Target, the crossover junction endodeoxyribonuclease RuvC from Candidatus Jorgensenbacteria: MIILGIDPGTVRIGIGVLEKRGGELLYKKSGLLEVGGGTDDATKLLRMERSLKKLIKEVKPERAGVEMLFFSKNKKTALAVGQARGVIIKTLVECGVPFVEISPIDTKIAVTGSGSSGKVAVAKMVSMILKSSFVGVVDDATDALAIAIAVSQKTLAERAEDGNRL

Starting antibody Fv: VH: DVQLQESGPSLVKPSQTLSLTCSVTGDSINKNAWSWIRKFPGNRLEYMGYVNFDDGTYYNPSLKSRISITRDTSKNQYYLDLNSVTTEDTATYYCANGQMAYWGQGTLVTVSA VL: DIVLTQSPATLSVTPGNSVSLSCRASQSVDAYLHWYQQKSHESPRLLIKYADIRESGIPSRFRGRGRGTRFRLSINSVETEDFGMYFCQQSKKRNLTFGGGTKLEIK

Predicted starting complex, target first:
């Protein structure tokens, strides 16, 4: 099963791809979708969509995870993340990719066992779980891999409960 | 296993463009980011930048007006172009995967008249 | 840019003795600090990632510690194969930076 994790950061999008094969997680891809180079937000969002569509066509993910929007002190950051997140979700739906929304706390629990872990602890555990080094990437990419790990751990019962909101 | 190998000229004249190739085996370059790093005489290492799987790039701000990193997925190669070189660009040039876990052997490029 | 300052510049040691190398960052890098070894005529080899995790295949005599701005690499009972250059590298910012290196040489 090919799983795509997406961290819709402030100015760039973290991407993590892994394959779940039996009980093992195999590192496939990670990186950043760079949305810079345009002069306005609308152009950046269009480039984001195009890049994500290209990625989806290449990788053919069977499931995706997107980090939930979580309000913070930085209102400017929250608005930018919300815009990026909307484009990402629209693109996943258009491409027919099933997805789940994962809270930052649930991602941290899935990867480190603690919802209060810092970003570096997440990066350490991603490196250990996937048996790969990520010393040349910033935390956006390792956060996206962490989201993919969290998605890989959701059971059929958990997915059914998410779909059966009473 | 992933293997990387740098190739290109060992001598470049000032004001010319330094052009290097990294050949990658054991992985597809269209799946990851790929980096260039250089080591100056005196052992100072400098990160130069990367090219991403969507042709997006990041360049060291000190180089951004002179540097271009591109790729050719059909050849499984990526490239460094450094314009308007001076003797201060004399260094050993390394390619590396984006995770910085696999490095090439390095190629010495001397910039001299 | 985050400046990494390594000290000492050179360490002379008799094999069997232990050493400690220092890396100081100009601002906090949390634990996004990594250590490389580079022997003569070789490419850099990753030793320690995230301040204190040994890369696969690295002997247990190599140990990293630190957080924030101050980091150390310890080598217990130095072996003849350990002589060479050691670099720290940060990944807190996309503009990755390296320390100036510490040369470990035979006394």
């Amino acid at each position: 099963m090919i799983i795509l994790g997406i961290d819709p950061g402030t100015v760039r999008i973290g991407i993590g791809v892994l394959e779940k094969r039996g009980g093992e997680l195999l590192y496939k891809k990670s990186g950043l979708l760079e949305v810079g180079g345009g002069t306005d937000d609308a152009t950046k969002l269009l480039r984001m969509e195009r890049s994500l569509k290209k990625l989806i066509k290449e990788v053919k993910p069977e499931r995706a995870g997107v980090e939930m929007l979580f309000f913070s002190k930085n209102k400017k950051t929250a608005l930018a993340v919300g815009q990026a997140r909307g484009v990402i979700i629209k693109t996943l739906v258009e491409c027919g990719v099933p997805f789940v929304e994962i809270s930052p706390i649930d991602t941290k629990i899935a990867v480190t066992g603690s919802g209060s872990s810092g970003k570096v602890a997440v990066a350490k555990m991603v490196s250990m779980i996937l048996k790969s080094s990520f010393v040349g990437v910033v935390d956006d990419a390792t956060d996206a891999l962490a989201i993919a790990i969290a998605v890989s751990q959701k059971t059929l019962a958990e997915r059914a409960e998410d779909g059966n909101r009473l | 296993d992933v293997q990387l190998q740098e190739s290109g000229p060992s001598l470049v004249k000032p004001s010319q463009t330094l052009s290097l190739t990294c050949s990658v085996t054991g992985d597809s370059i269209n799946k990851n980011a790929w980096s260039w790093i250089r080591k100056f005489p005196g052992n100072r290492l400098e990160y130069m930048g990367y090219v991403n799987f969507d042709d997006g790039t990041y360049y060291n701000p000190s180089l951004k007006s002179r540097i271009s990193i591109t790729r050719d997925t059909s050849k499984n190669q990526y490239y460094l172009d450094l314009n308007s070189v001076t003797t201060e660009d004399t260094a050993t040039y390394y390619c590396a995967n984006g995770q910085m876990a696999y490095w090439g052997q390095g190629t010495l490029v001397t910039v001299s008249a | 840019d985050i400046v990494l300052t390594q000290s000492p510049a050179t360490l002379s040691v008799t094999p069997g003795n232990s050493v400690s190398l220092s890396c100081r960052a100009s601002q906090s890098v949390d634990a996004y600090l990594h250590w490389y070894q580079q022997k003569s005529h070789e490419s850099p080899r990753l030793l320690i990632k995230y301040a204190d995790i040994r890369e696969s295949g690295i002997p247990s005599r190599f140990r990293g510690r630190g957080r924030g701005t101050r980091f150390r690499l310890s080598i217990n009972s130095v072996e003849t194969e350990d002589f060479g250059m050691y670099f720290c590298q940060q990944s807190k910012k996309r503009n990755l930076t390296f320390g100036g290196g510490t040369k470990l040489e035979i006394k």

The site spans the target's Tyr27–Glu34 stretch, the helices carrying Lys54 and Lys124, and the Lys131–Val138 loop. Binder residues are marked HC (heavy chain) or LC (light chain), numbered sequentially along each; unmarked residues are the target's. All structures and outcomes here are computed, and none has been measured.

## Design 1

HC Tyr50, in CDR-H2, hydrogen-bonds to Glu34. What does HC Y50D do?

Prediction: Affinity is probably lower, so the start remains the working design. The aspartate makes no lasting contact, perhaps because it is short and shares Glu34's charge.

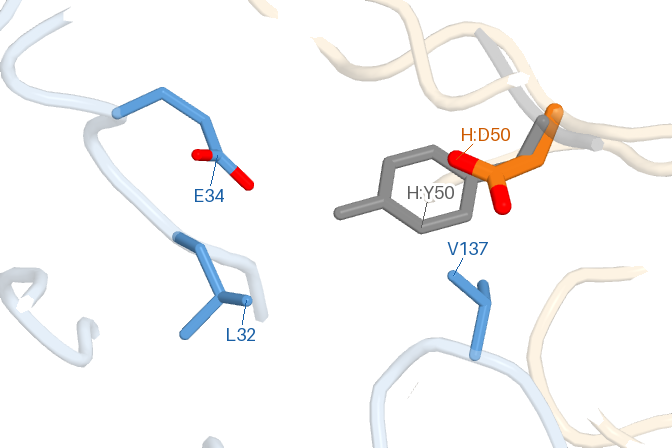
HC Y50D near Leu32, Glu34 and Val137, with the old side chain gray, the new orange and the target blue. Dashes in these pictures mark polar contacts in a single prediction; the text counts only contacts that most of the models share.

## Design 2

HC Asn30 hydrogen-bonds to Lys29 and Glu58, while framework LC Lys49 bonds to Ser127 and rests against Ser133. How do HC N30Y and LC K49V fare?

Prediction: A large loss, and both are dropped. No reliable complex emerges; either substitution may disrupt polar contacts.

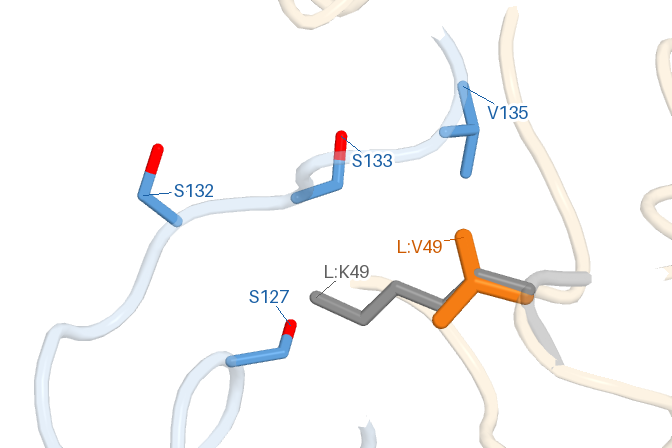
LC K49V near Ser127, Ser133 and Val135.

## Design 3

HC Asn32 hydrogen-bonds to Tyr27, and LC Gln89 to Val135's backbone. What follows from HC N32Y with LC Q89W?

Prediction: The pair strongly destabilizes the complex and is discarded. The binder's placement becomes uncertain, possibly because rings crowd spaces that suit amides.

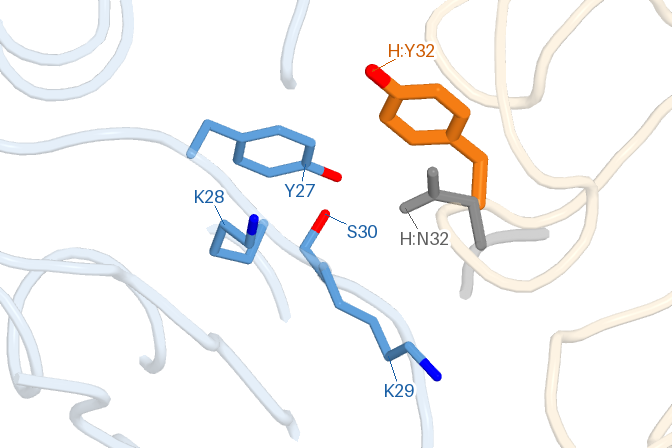
HC N32Y near Tyr27, Lys28 and Lys29.

## Design 4

In CDR-L2, LC Tyr50 lies against Ala123 and Lys124 and bonds to Phe134's backbone; LC Ile53 touches Lys124 and Met128. What about LC Y50L and LC I53E?

Prediction: Affinity is far lower, and neither stays. The model cannot settle the interface. Leucine lacks tyrosine's hydroxyl and glutamate replaces a hydrophobic surface, so either could be responsible.

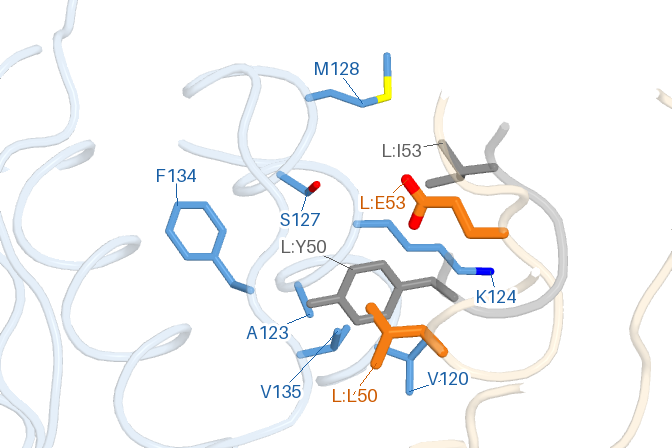
LC Y50L and LC I53E near Ala123, Lys124, Met128 and Phe134.

## Design 5

HC Lys31 makes a backbone hydrogen bond to Lys29. LC Arg94, in CDR-L3, salt-bridges Glu34 and touches Val138 and the like-charged Arg12. How do HC K31N and LC R94Y compare?

Prediction: A gain, and both enter the working design. LC Tyr94 rests on Val138, HC Asn31 only grazes the target, and HC Tyr50 loses its Glu34 bond. Removing positive charge near Arg12 or Lys29 may help, though neither substitution is isolated.

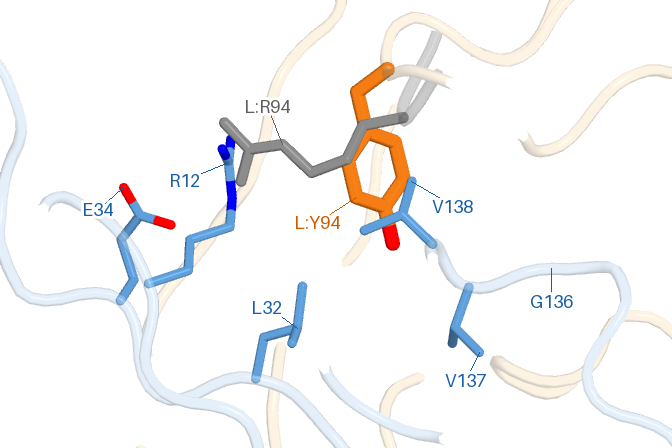
LC R94Y near Arg12, Glu34 and Val138.

## Design 6

HC Tyr50 now only brushes Arg12, Leu32 and Glu34, while LC His34 sits against Val135. What is the effect of HC Y50Q with LC H34M?

Prediction: Strongly negative, leaving the working design unchanged. No dependable arrangement is found. Flexible chains may support the interface less well than the rings they replace.

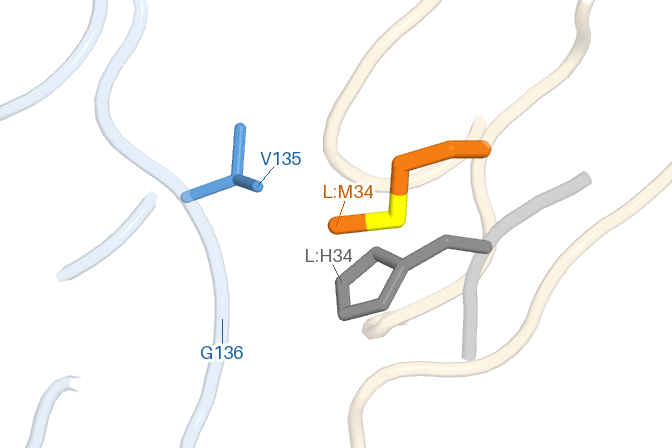
LC H34M near Val135 and Gly136.

## Design 7

HC Gly56 skims Glu34, and LC Ser91 skims Val135, Val137 and Val138. What happens with HC G56E and LC S91D?

Prediction: The complex is greatly destabilized, so both are abandoned. Its geometry is unresolved, but one acid would plausibly face Glu34 and the other a hydrophobic loop.

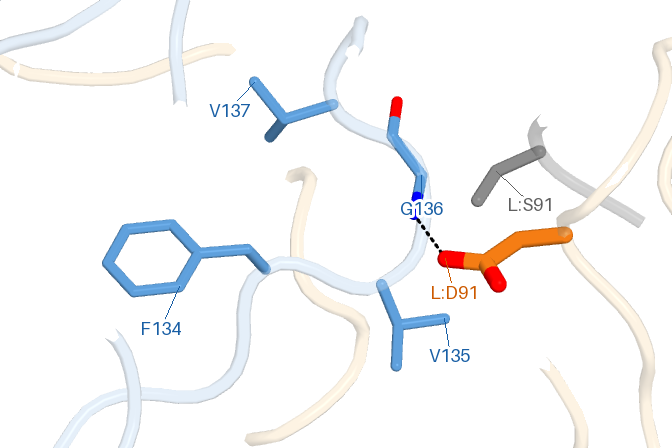
LC S91D near Phe134, Val135 and Val137.

## Design 8

HC Gln99, in CDR-H3, bonds to Tyr27, touches Ser133 and Phe134, and pairs backbones with Val135 and Gly136. LC Tyr94 contacts Val138. Where do HC Q99A and LC Y94L lead?

Prediction: To a large loss, with neither retained. The alanine still holds Phe134 and Val135 but loses the Tyr27 and Gly136 bonds, and the leucine leaves Val138. Both changes probably loosen the grip on the loop.

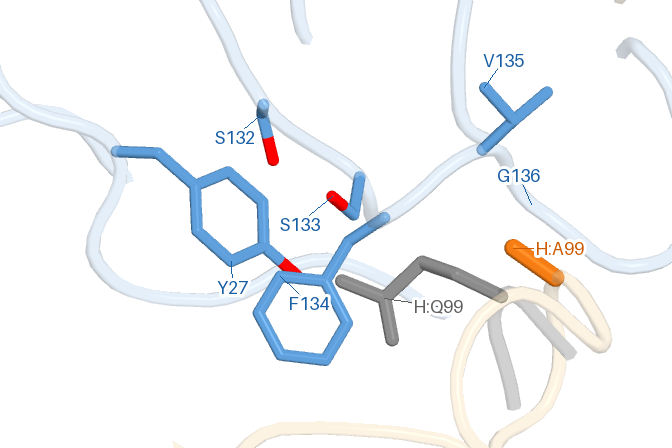
HC Q99A near Tyr27, Phe134, Val135 and Gly136.

## Design 9

HC Asp54 leans on Leu33, and HC Gly98 lightly meets Gly136 and Val137. What do HC D54F and HC G98F bring?

Prediction: Much lower affinity, and both are set aside. HC Phe54 reaches Ile15, Leu33, Ser51 and Leu55, and HC Phe98 reaches Leu32 and Val137. However, HC Phe53 loses Leu33, suggesting that the added bulk disturbs existing packing.

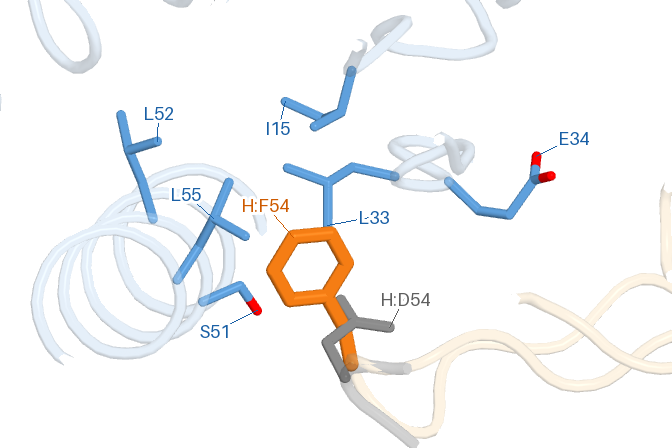
HC D54F near Ile15, Leu33, Ser51 and Leu55.

## Design 10

HC Asn31, in CDR-H1, grazes Tyr27 through Ser30. Does HC N31Q change anything?

Prediction: The effect is about neutral, and asparagine stays. The longer amide reaches Lys29, while LC Lys49 and LC Glu55 lose bonds to Ser133, perhaps offsetting that contact.

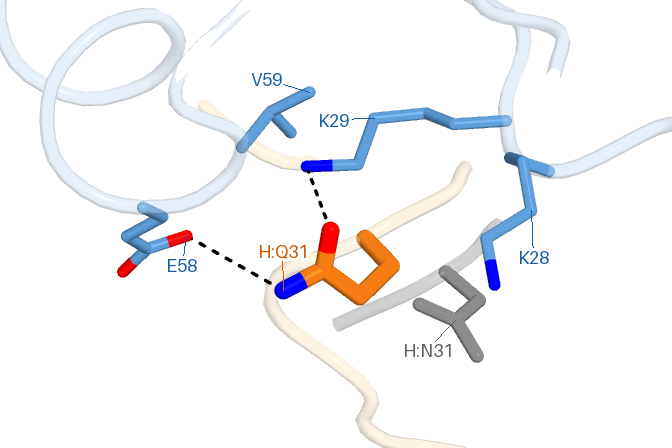
HC N31Q near Lys28, Lys29 and Glu58.

## Design 11

HC Gly98 makes only faint contact with Gly136 and Val137. How does HC G98S fare?

Prediction: Affinity is essentially unchanged, and glycine remains. Serine takes over HC Gln99's backbone bond to Gly136, apparently relocating an interaction without adding one. Light-chain bonds to Ser133 also lapse.

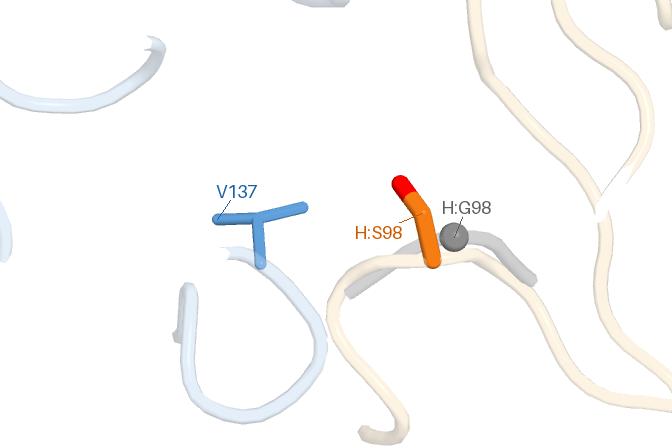
HC G98S near Val137.

## Design 12

LC Tyr32, in CDR-L1, lies against Val120 and Asp139. What comes of LC Y32W?

Prediction: No clear gain or loss, so tyrosine is kept. The larger ring also covers Lys119 and Ala123, but LC Asp30 loses Val120, which may cancel the benefit.

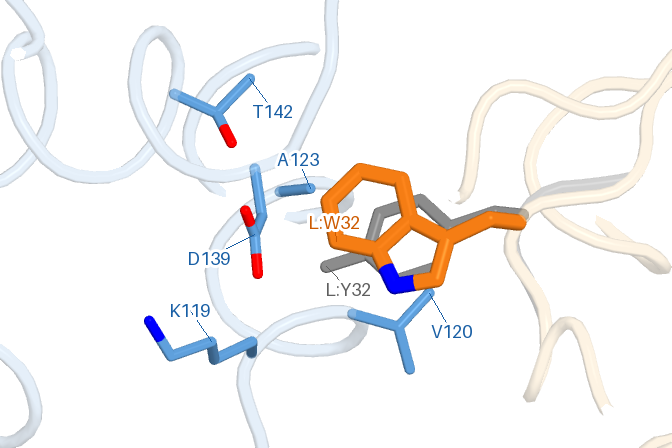
LC Y32W near Lys119, Val120, Ala123 and Asp139.

## Design 13

HC Ala101, in CDR-H3, just brushes Ser133, and LC Val29 has no stable target contact. What do HC A101E and LC V29I do?

Prediction: Together they stabilize the complex and join the working design. Glutamate hydrogen-bonds to Ser132 and rests against Ser133, while isoleucine still makes no steady contact. The new bond is a plausible cause, but an indirect contribution from isoleucine cannot be excluded.

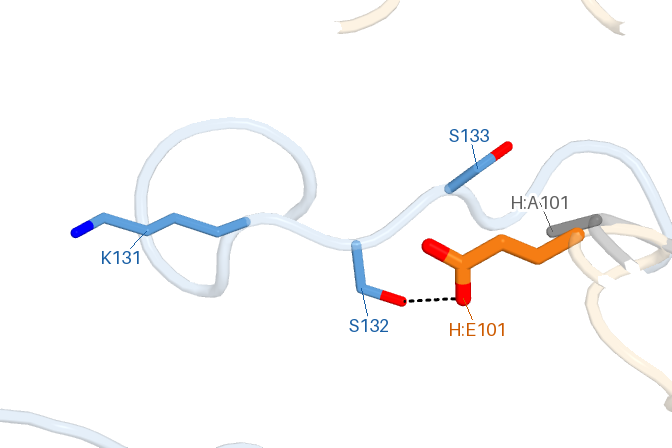
HC A101E near Lys131, Ser132 and Ser133.

## Design 14

HC Asp54, in CDR-H2, now touches Leu33 and hydrogen-bonds to Ser51. What is the effect of HC D54N?

Prediction: Positive, and the working design takes it up. Asparagine bonds to Ser51's backbone and lies against Lys54. HC Asn52 shifts its bond from Leu32 to Ser30, and framework HC Arg71 no longer sits close to the like-charged Lys54. The amide can donate a hydrogen bond where aspartate cannot, which may let the loop settle better.

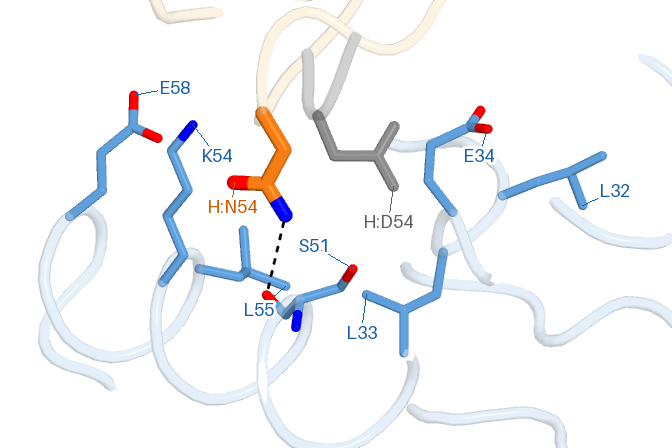
HC D54N near Leu33, Ser51 and Lys54.

## Design 15

HC Asn31 now touches Lys28. HC Gln99 contacts Tyr27 and Phe134, bonds to Ser132, and pairs backbones with Val135 and Gly136. How do HC N31W and HC Q99F fare?

Prediction: A large loss, and neither is adopted. No trustworthy structure results. Phenylalanine cannot make glutamine's side-chain bond, and either ring might crowd the site.

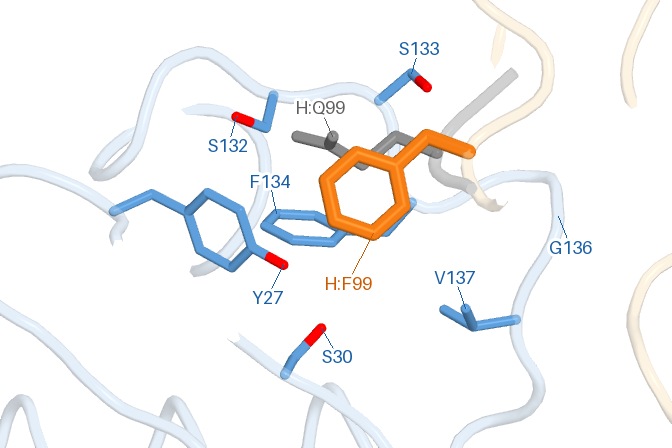
HC Q99F near Tyr27, Ser132, Phe134 and Gly136.

## The final design

Design 14 is the best overall, carrying HC K31N, D54N and A101E with LC V29I and R94Y. Its interface is confidently modelled, and its predicted affinity is far higher than the start's.

Final sequence: VH: DVQLQESGPSLVKPSQTLSLTCSVTGDSINNNAWSWIRKFPGNRLEYMGYVNFNDGTYYNPSLKSRISITRDTSKNQYYLDLNSVTTEDTATYYCANGQMEYWGQGTLVTVSA VL: DIVLTQSPATLSVTPGNSVSLSCRASQSIDAYLHWYQQKSHESPRLLIKYADIRESGIPSRFRGRGRGTRFRLSINSVETEDFGMYFCQQSKKYNLTFGGGTKLEIK

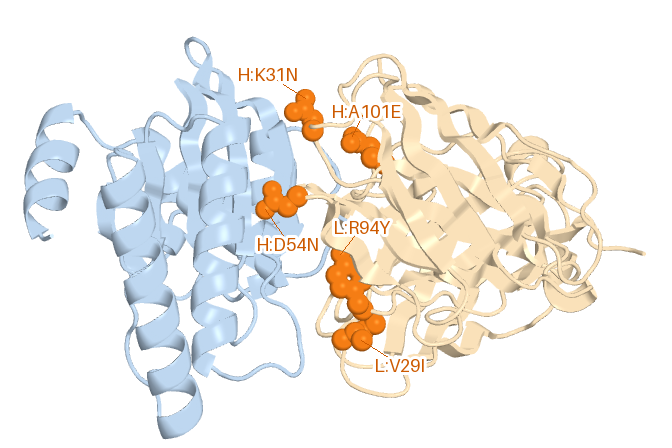
The final complex, target pale blue and binder pale orange, with side chains that differ from the start as orange spheres.

## What does this target want?

The predictions favor polar groups that meet the Ser132–Gly136 loop: HC Gln99, HC Glu101, LC Gln89 and the hydroxyls of LC Tyr50 and LC Tyr94. LC His34 and LC Leu46 pack around Val135. On the neighboring helix, they favor an aromatic at LC 32 against Val120, an acid at LC 52 for Lys124, and LC Lys49 for Ser127.

Across the site, HC Phe53 supplies hydrophobic packing against Ile15, Leu33 and Leu55. Small amides at HC 30–32, 52 and 54 line the Tyr27–Ser30 strand and the Ser51 helix, with asparagine preferred over aspartate at HC 54.

The predictions argue against acids facing Glu34 or the loop's valines, and against bulky rings replacing those amides or HC Gly98. Most of these warnings come from paired substitutions, so individual blame remains uncertain, and extra contact alone does not ensure a predicted gain.